# A nanobody against a nucleotidyltransferase domain-containing protein

The target is a nucleotidyltransferase domain-containing protein from an Alphaproteobacteria bacterium.

Target sequence: MHTISEPFEAARFAASVVRRHIPDPSYKVFLFGSRADGSAHERSDIDIGIEGPAPVASAILAAIEDDLEEAPTLYSFDFVDFSRLPEKVRQVAQTRTSL

Starting nanobody, numbered sequentially like the target: QVQLQESGGGLVEAGGSLRLSCLGSGLNFKILIMGWFRQAPGKEREFVASIIMSSGRTNYADSVKGRFTISRDNAKNTVYLQMSSLKPEDTAVYYCAGAVSGQPVVWGQGTQVTVSS

The predicted pose of the binder on its target:
């Protein structure tokens, strides 16, 4: 069993968890926030965005959260369904790293 | 469950200043993006400003650029809106909204700002 110590590798692992629950390829999964725009420090959380044609059901969001708690990494994940945000709010996260 | 509560609204003369606060409260939550919106009577709610809590990156509506500043205090789960050079057209109910990790967007109840000429 390998513990994930690299933050981008941890982010890719988180994206794989999201895609297991949301297999529709029209949904994008990406890093945003400090890890995407270069302002992160060593201990910064990993902010994951999810964006697609429709809001993600609350039960699916909860299942993703449960699986991410079991991730083999010391990083904390936070995630937001951008599909529920007004377009002008989404614009604050223009710097994104596709996962 | 996350609740957002605005404060700091009131009556101010044109050219004056106000500082709004939005406090997030609840158990075991993380707010990733905070935003301010406003709604004048008979108008649709419009975007004012937003901030990414982790990085501090901001976005503003054109109508408030240079006059309003959004900032955050992550230790207090609080964002602020410093409003300067206020105009009568800034009169509205101001709402904060938060994108909470793993949850739908949460809205506050709003705080009234009235700018008299």

All structures and binding outcomes here are computed predictions, not experimental measurements.

## CDR1 and CDR2 around target F32

The first candidate carries I to L at position 33 in CDR1 and N to F at position 59 in CDR2. Its predicted binding underperforms the parent sequence, here the starting design. L33 meets the same target residues as isoleucine: F32, F82 and V92. F59 lies against target Q91 and V92 but cannot make asparagine's hydrogen bond to the target K88 backbone. Either replacement could be responsible.

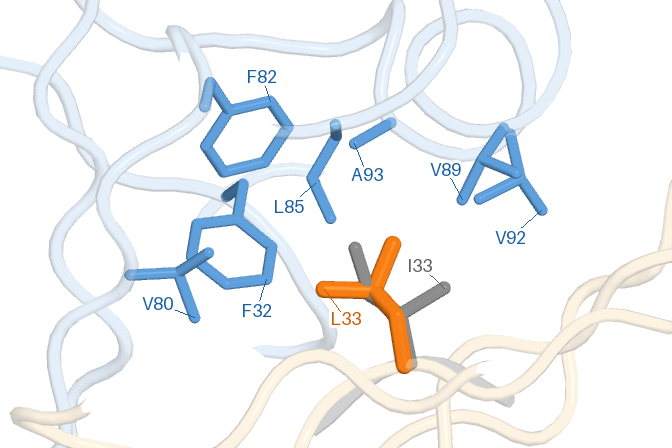
I to L at position 33 near target F32, F82 and V92, with the old side chain gray, the new one orange and target residues blue. Each close-up shows one of several predicted models, with close polar atoms joined by dashes; the discussion ignores those that don't recur across predictions.

Next come L to R at position 32 and S to N at position 54. According to the prediction, this variant binds worse than the parent sequence. In CDR1, R32 forms salt bridges with target D47 and D78 but gives up leucine's contact with target F32 and F79. In CDR2, N54 retains hydrogen bonds to target S34 and D47. The new charge pairing may not repay the lost nonpolar contact.

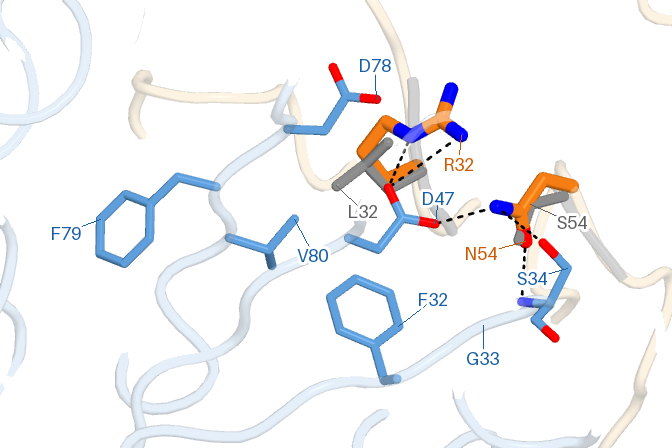
L to R at position 32 and S to N at position 54, near target F32, S34, D47 and D78.

With R to Q at position 57 in CDR2, the binder is predicted to grip the target better. Arginine hydrogen-bonded to target T95, whereas glutamine bonds to and rests against Q94. The shorter, neutral side chain may fit this loop more comfortably. This candidate becomes the parent sequence.

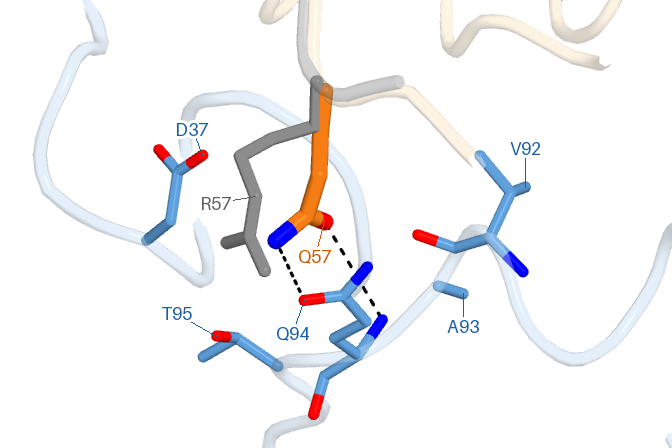
R to Q at position 57, beside target Q94 and T95.

Given S to T at position 54, the nanobody binds less readily in the model. Threonine keeps the hydrogen bond to target D47 but loses the one to the S34 backbone. Its extra methyl, now against D47, may leave the hydroxyl less well placed.

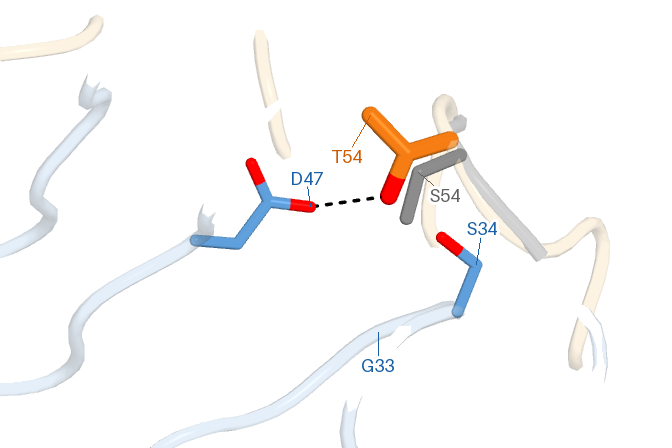
S to T at position 54, with target G33, S34 and D47.

I to V at position 33 is predicted to impair binding severely. Isoleucine sat against target F32, F82 and V92, while valine only grazes F32, V89 and V92. Removing a single carbon apparently leaves this hydrophobic patch underfilled.

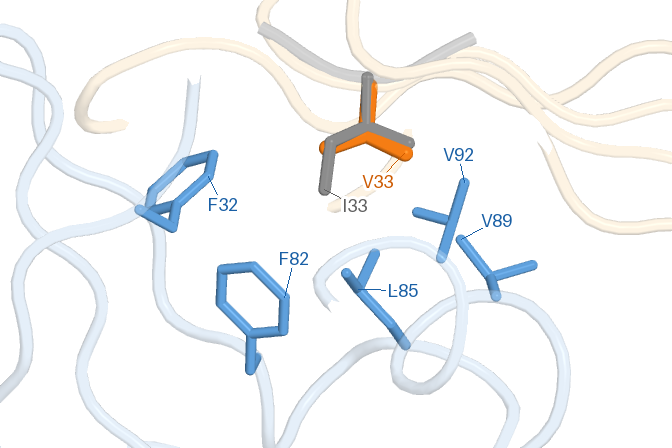
I to V at position 33, among target F32, F82, V89 and V92.

## The strand around target D78

Once S to G at position 54, S to V at position 101 and G to D at position 102 are in the sequence, predicted affinity is much lower. G54 makes no lasting contact. In CDR3, S101 and G102 had hydrogen-bonded to target D78 and the F79 backbone. Those bonds disappear, and D102 brings a negative charge close to target E65. Lost bonds and repulsion plausibly add up.

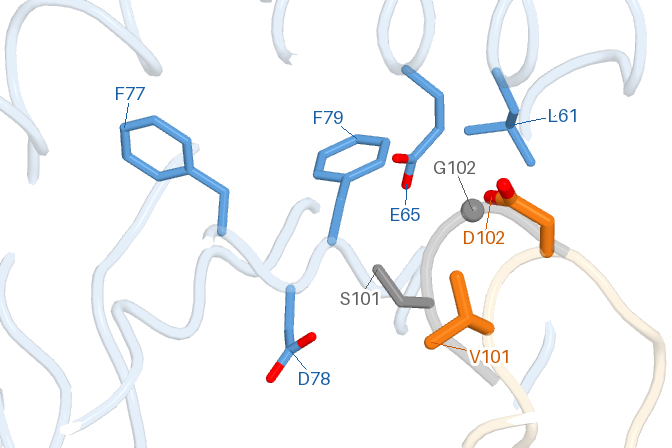
S to V at position 101 and G to D at position 102, near target E65, D78 and F79.

The following candidate combines S to F at position 101 with P to E at position 104. Its modelled binding falls short of the parent sequence. F101 covers target E65, D78 and F79 without serine's hydrogen bonds, and binder L32 loses touch with target F32 and F79. E104 gains a salt bridge to target R84, which proline only brushed, so position 101 is the likelier culprit.

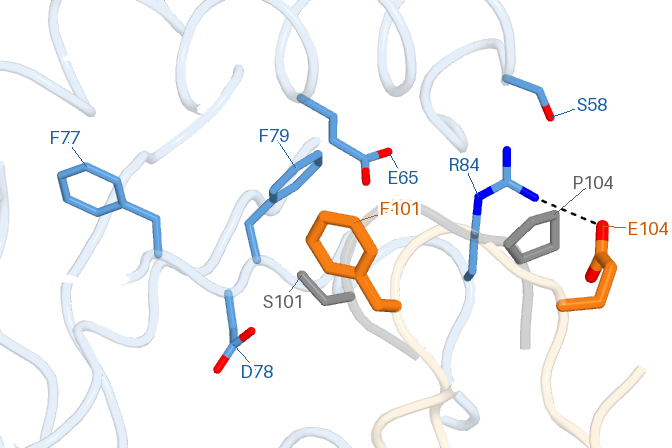
S to F at position 101 and P to E at position 104, with target E65, D78, F79 and R84.

For K to R at position 30 together with L to V at position 32, the prediction is better binding than the parent sequence. Lysine paired with target D45 and D78. Arginine pairs with E65 and D78, and its broad guanidinium group also hydrogen-bonds to the target F77 backbone. The smaller V32 still meets target F32, D78 and V80, and binder S101 gains a bond to E65. The replacements cannot be credited separately, and both pass into the parent sequence.

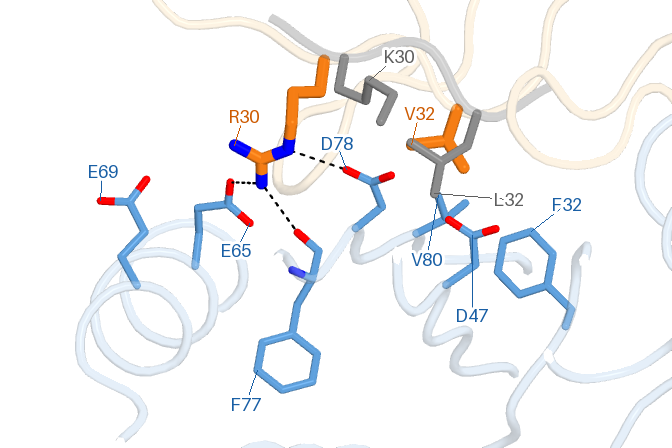
K to R at position 30 and L to V at position 32, near target F32, E65, F77 and D78.

## The CDR2 face toward target G33 and V92

With S to W at position 50, S to Y at position 55 and Q to M at position 103, the computed grip is worse. W50 meets target V92 as serine did, and M103, like glutamine, only skims target L61. Y55 adds hydrogen bonds to target D37 and the S34 backbone. However, binder I33 loses target F82, and binder I52 loses target F32 and A93, suggesting that the added bulk displaces existing packing.

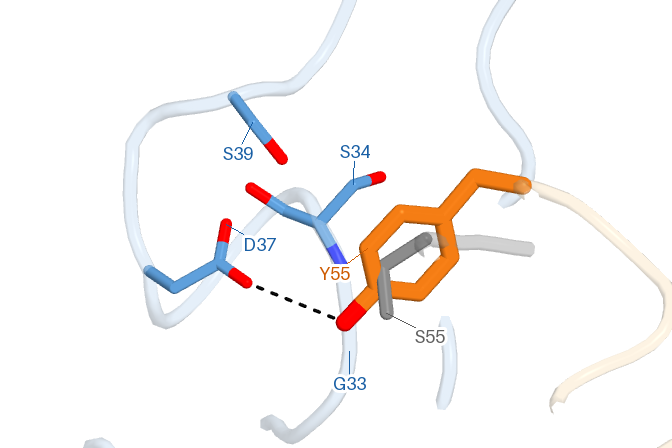
S to Y at position 55, beside target G33, S34 and D37.

After V to L at position 32, I to W at position 52 and N to D at position 59, the binder is expected to bind far less readily. The model cannot place it reliably, so there are no new contacts to interpret. Isoleucine at 52 nestled among target F32, G33, V92 and A93, where tryptophan may be too large.

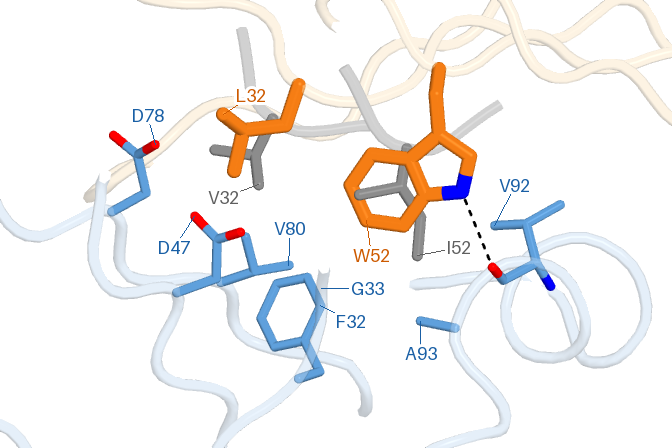
I to W at position 52 and V to L at position 32, with target F32, G33, V80 and V92.

## The acidic patch at target E65 and D78

Combining R to N at position 30, I to M at position 51 and S to H at position 101 probably impairs binding, by the prediction. N30 hydrogen-bonds to target D78 but cannot form arginine's salt bridges. H101 bonds to the backbone of target F77 and F79, and position 51 stays marginal to the interface. Losing the positive charge seems the likeliest cost.

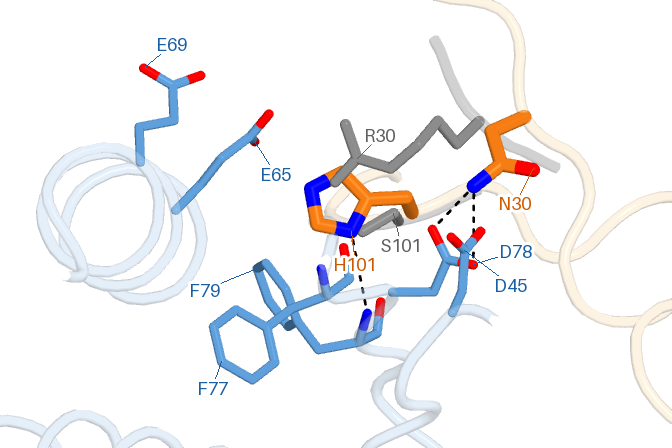
S to H at position 101 and R to N at position 30, near target E65, F77, D78 and F79.

Once CDR3 carries A to G at position 99, G to N at position 102 and P to G at position 104, computed affinity is lower. Position 99 makes little contact either way. N102 preserves the backbone pairing with target F79 and bonds to target E65, but binder R30 and S101 both let go of E65. G104 largely loses proline's contact with target R84, and the new glycines may also loosen the loop.

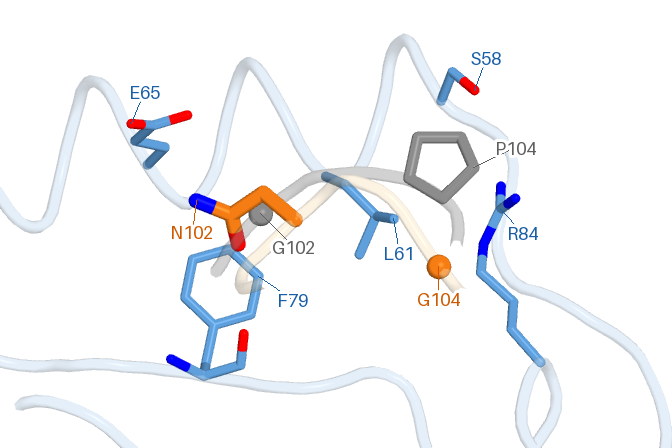
G to N at position 102 and P to G at position 104, with target E65, F79 and R84.

Another candidate has R to Q at position 30, V to I at position 32 and S to L at position 50. Its predicted binding falls far below the parent sequence. Neutral Q30 offers hydrogen bonds to target D45 and D78 in place of salt bridges. I32 keeps valine's partners, and L50 touches target V89 as well as V92. The missing charge may contribute, but the contacts do not explain so large a drop.

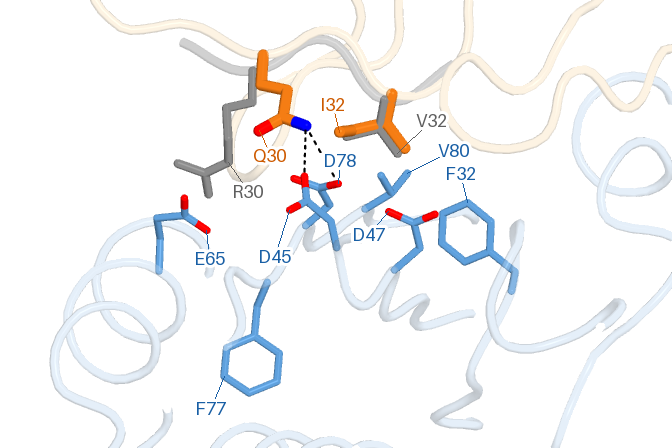
V to I at position 32 and R to Q at position 30, near target F32, D45, E65 and D78.

With R to Y at position 30, S to Y at position 50 and S to K at position 54, the prediction is much worse binding. No dependable arrangement of the complex emerges. The candidate removes the charge facing target E65 and D78 and enlarges serines beside target V92 and D47, so the blame cannot be assigned.

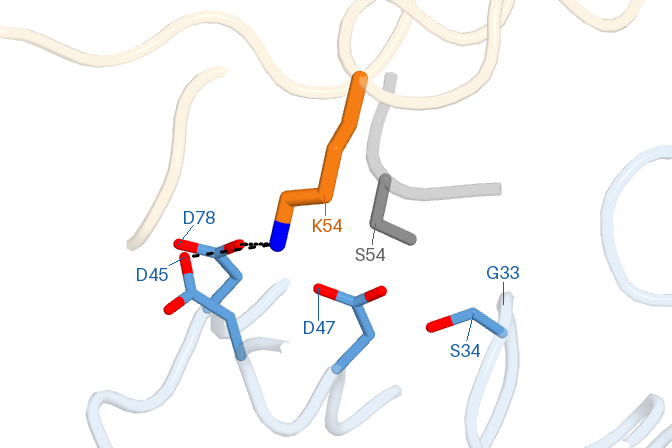
S to K at position 54, near target S34, D45 and D47.

## The helix from target K88 to V92 and its flanks

With I to Y at position 52 alone, the modelled grip is far worse. Tyrosine stays against target F32 and G33 but leaves V92 and A93. It hydrogen-bonds to target D47, while binder S54 loses its own bond there and binder I33 loses target F32. As the tryptophan candidate hinted, an aromatic ring seems too bulky here.

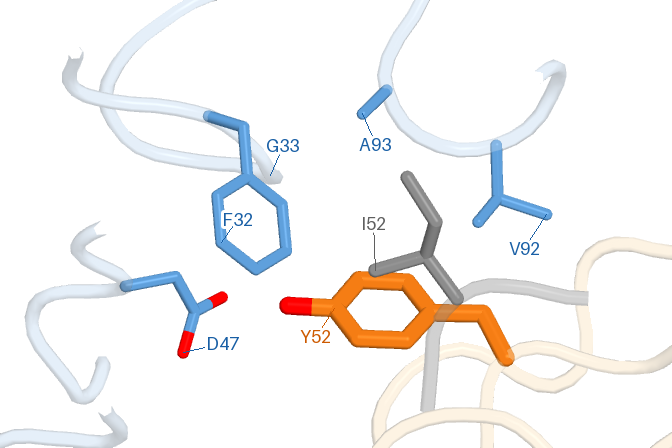
I to Y at position 52, among target F32, G33, D47, V92 and A93.

Given N to R at position 59 and S to P at position 101, the nanobody is predicted to bind less readily. R59 trades the bond to the target K88 backbone for one to Q91. Proline has neither a hydroxyl nor a backbone NH, and serine's bonds to target E65 and F79 vanish. Either loss could matter.

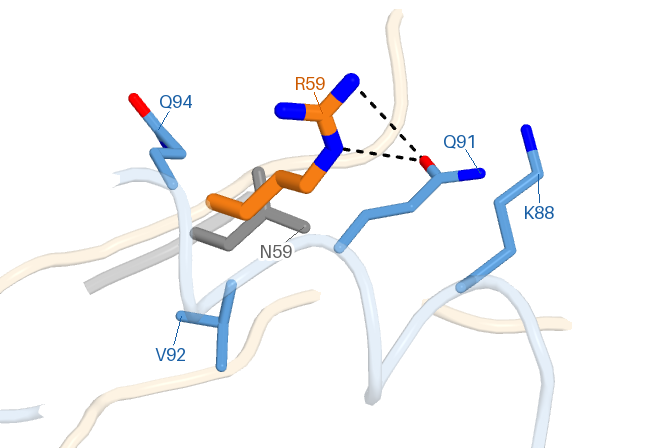
N to R at position 59, beside target K88, Q91 and V92.

I to Q at position 33 with N to L at position 59 is expected to impair binding greatly. Q33 bonds to the target V89 backbone and abandons F32, F82 and V92. L59 lies against target Q91 and V92 without the K88 bond. Given the valine result, leaving the hydrophobic patch unfilled is probably the main cost.

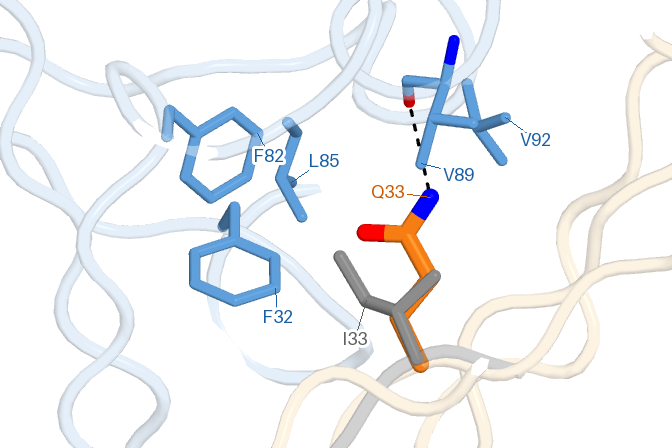
I to Q at position 33, near target F32, F82, V89 and V92.

Once G to P at position 56, P to E at position 104 and V to F at position 105 are in the sequence, predicted affinity is higher. F105 rests against target L85, P86 and V89, a nonpolar surface valine hardly reached. E104 forms a salt bridge with target R84 and a hydrogen bond with target S58. P56 only brushes the target but may stiffen CDR2, whose S55 and Q57 now engage target D37. No replacement earns the credit alone, and E104 also appeared in a weaker candidate. All three are kept.

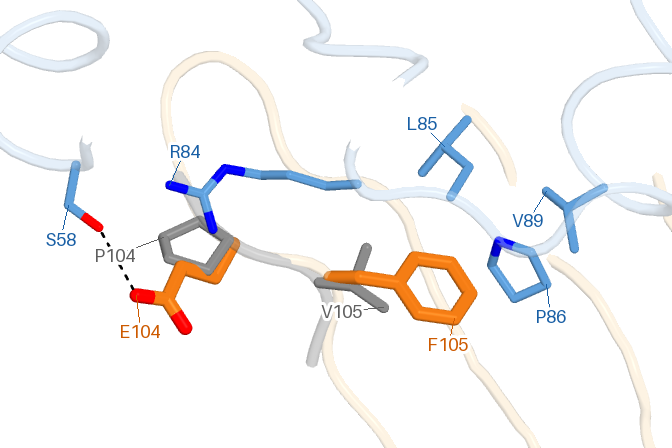
V to F at position 105 and P to E at position 104, with target S58, R84, L85, P86 and V89.

This candidate is the best overall, with a confidently modelled interface and far better predicted binding than the starting design.

Final sequence: QVQLQESGGGLVEAGGSLRLSCLGSGLNFRIVIMGWFRQAPGKEREFVASIIMSSPQTNYADSVKGRFTISRDNAKNTVYLQMSSLKPEDTAVYYCAGAVSGQEFVWGQGTQVTVSS

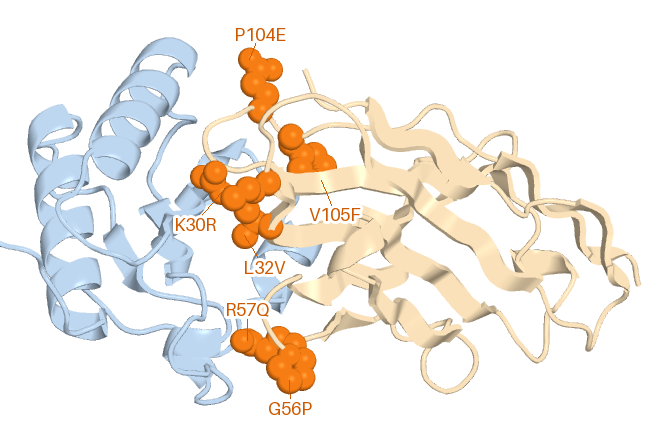
The whole final complex, with the target pale blue, the binder pale orange and side chains that differ from the start as orange spheres.

## What this target wants from a binder

The predictions favor closely fitted aliphatic side chains around target F32 and V92: isoleucine at binder positions 33 and 52, with valine at 32. Framework F37 and F47, joined by F105, cover the neighboring surface around target V89.

Around this core, they favor complementary charges, with binder R30 facing target E65 and D78 and binder E104 facing target R84. They also favor binder S54 beside target D47, Q57 beside target Q94, N59 at the target K88 backbone, and S101 and G102 along target F79.

The changes to avoid, on these predictions, are a shorter or polar side chain at binder position 33, an aromatic at 52 and threonine at 54. Less certainly, since they came only in combinations, the same goes for a neutral residue at 30, bulk at 50, an acid at 102 and replacements at 59 or 101. An extra hydrogen bond or salt bridge seldom appears to make up for disturbing the hydrophobic core.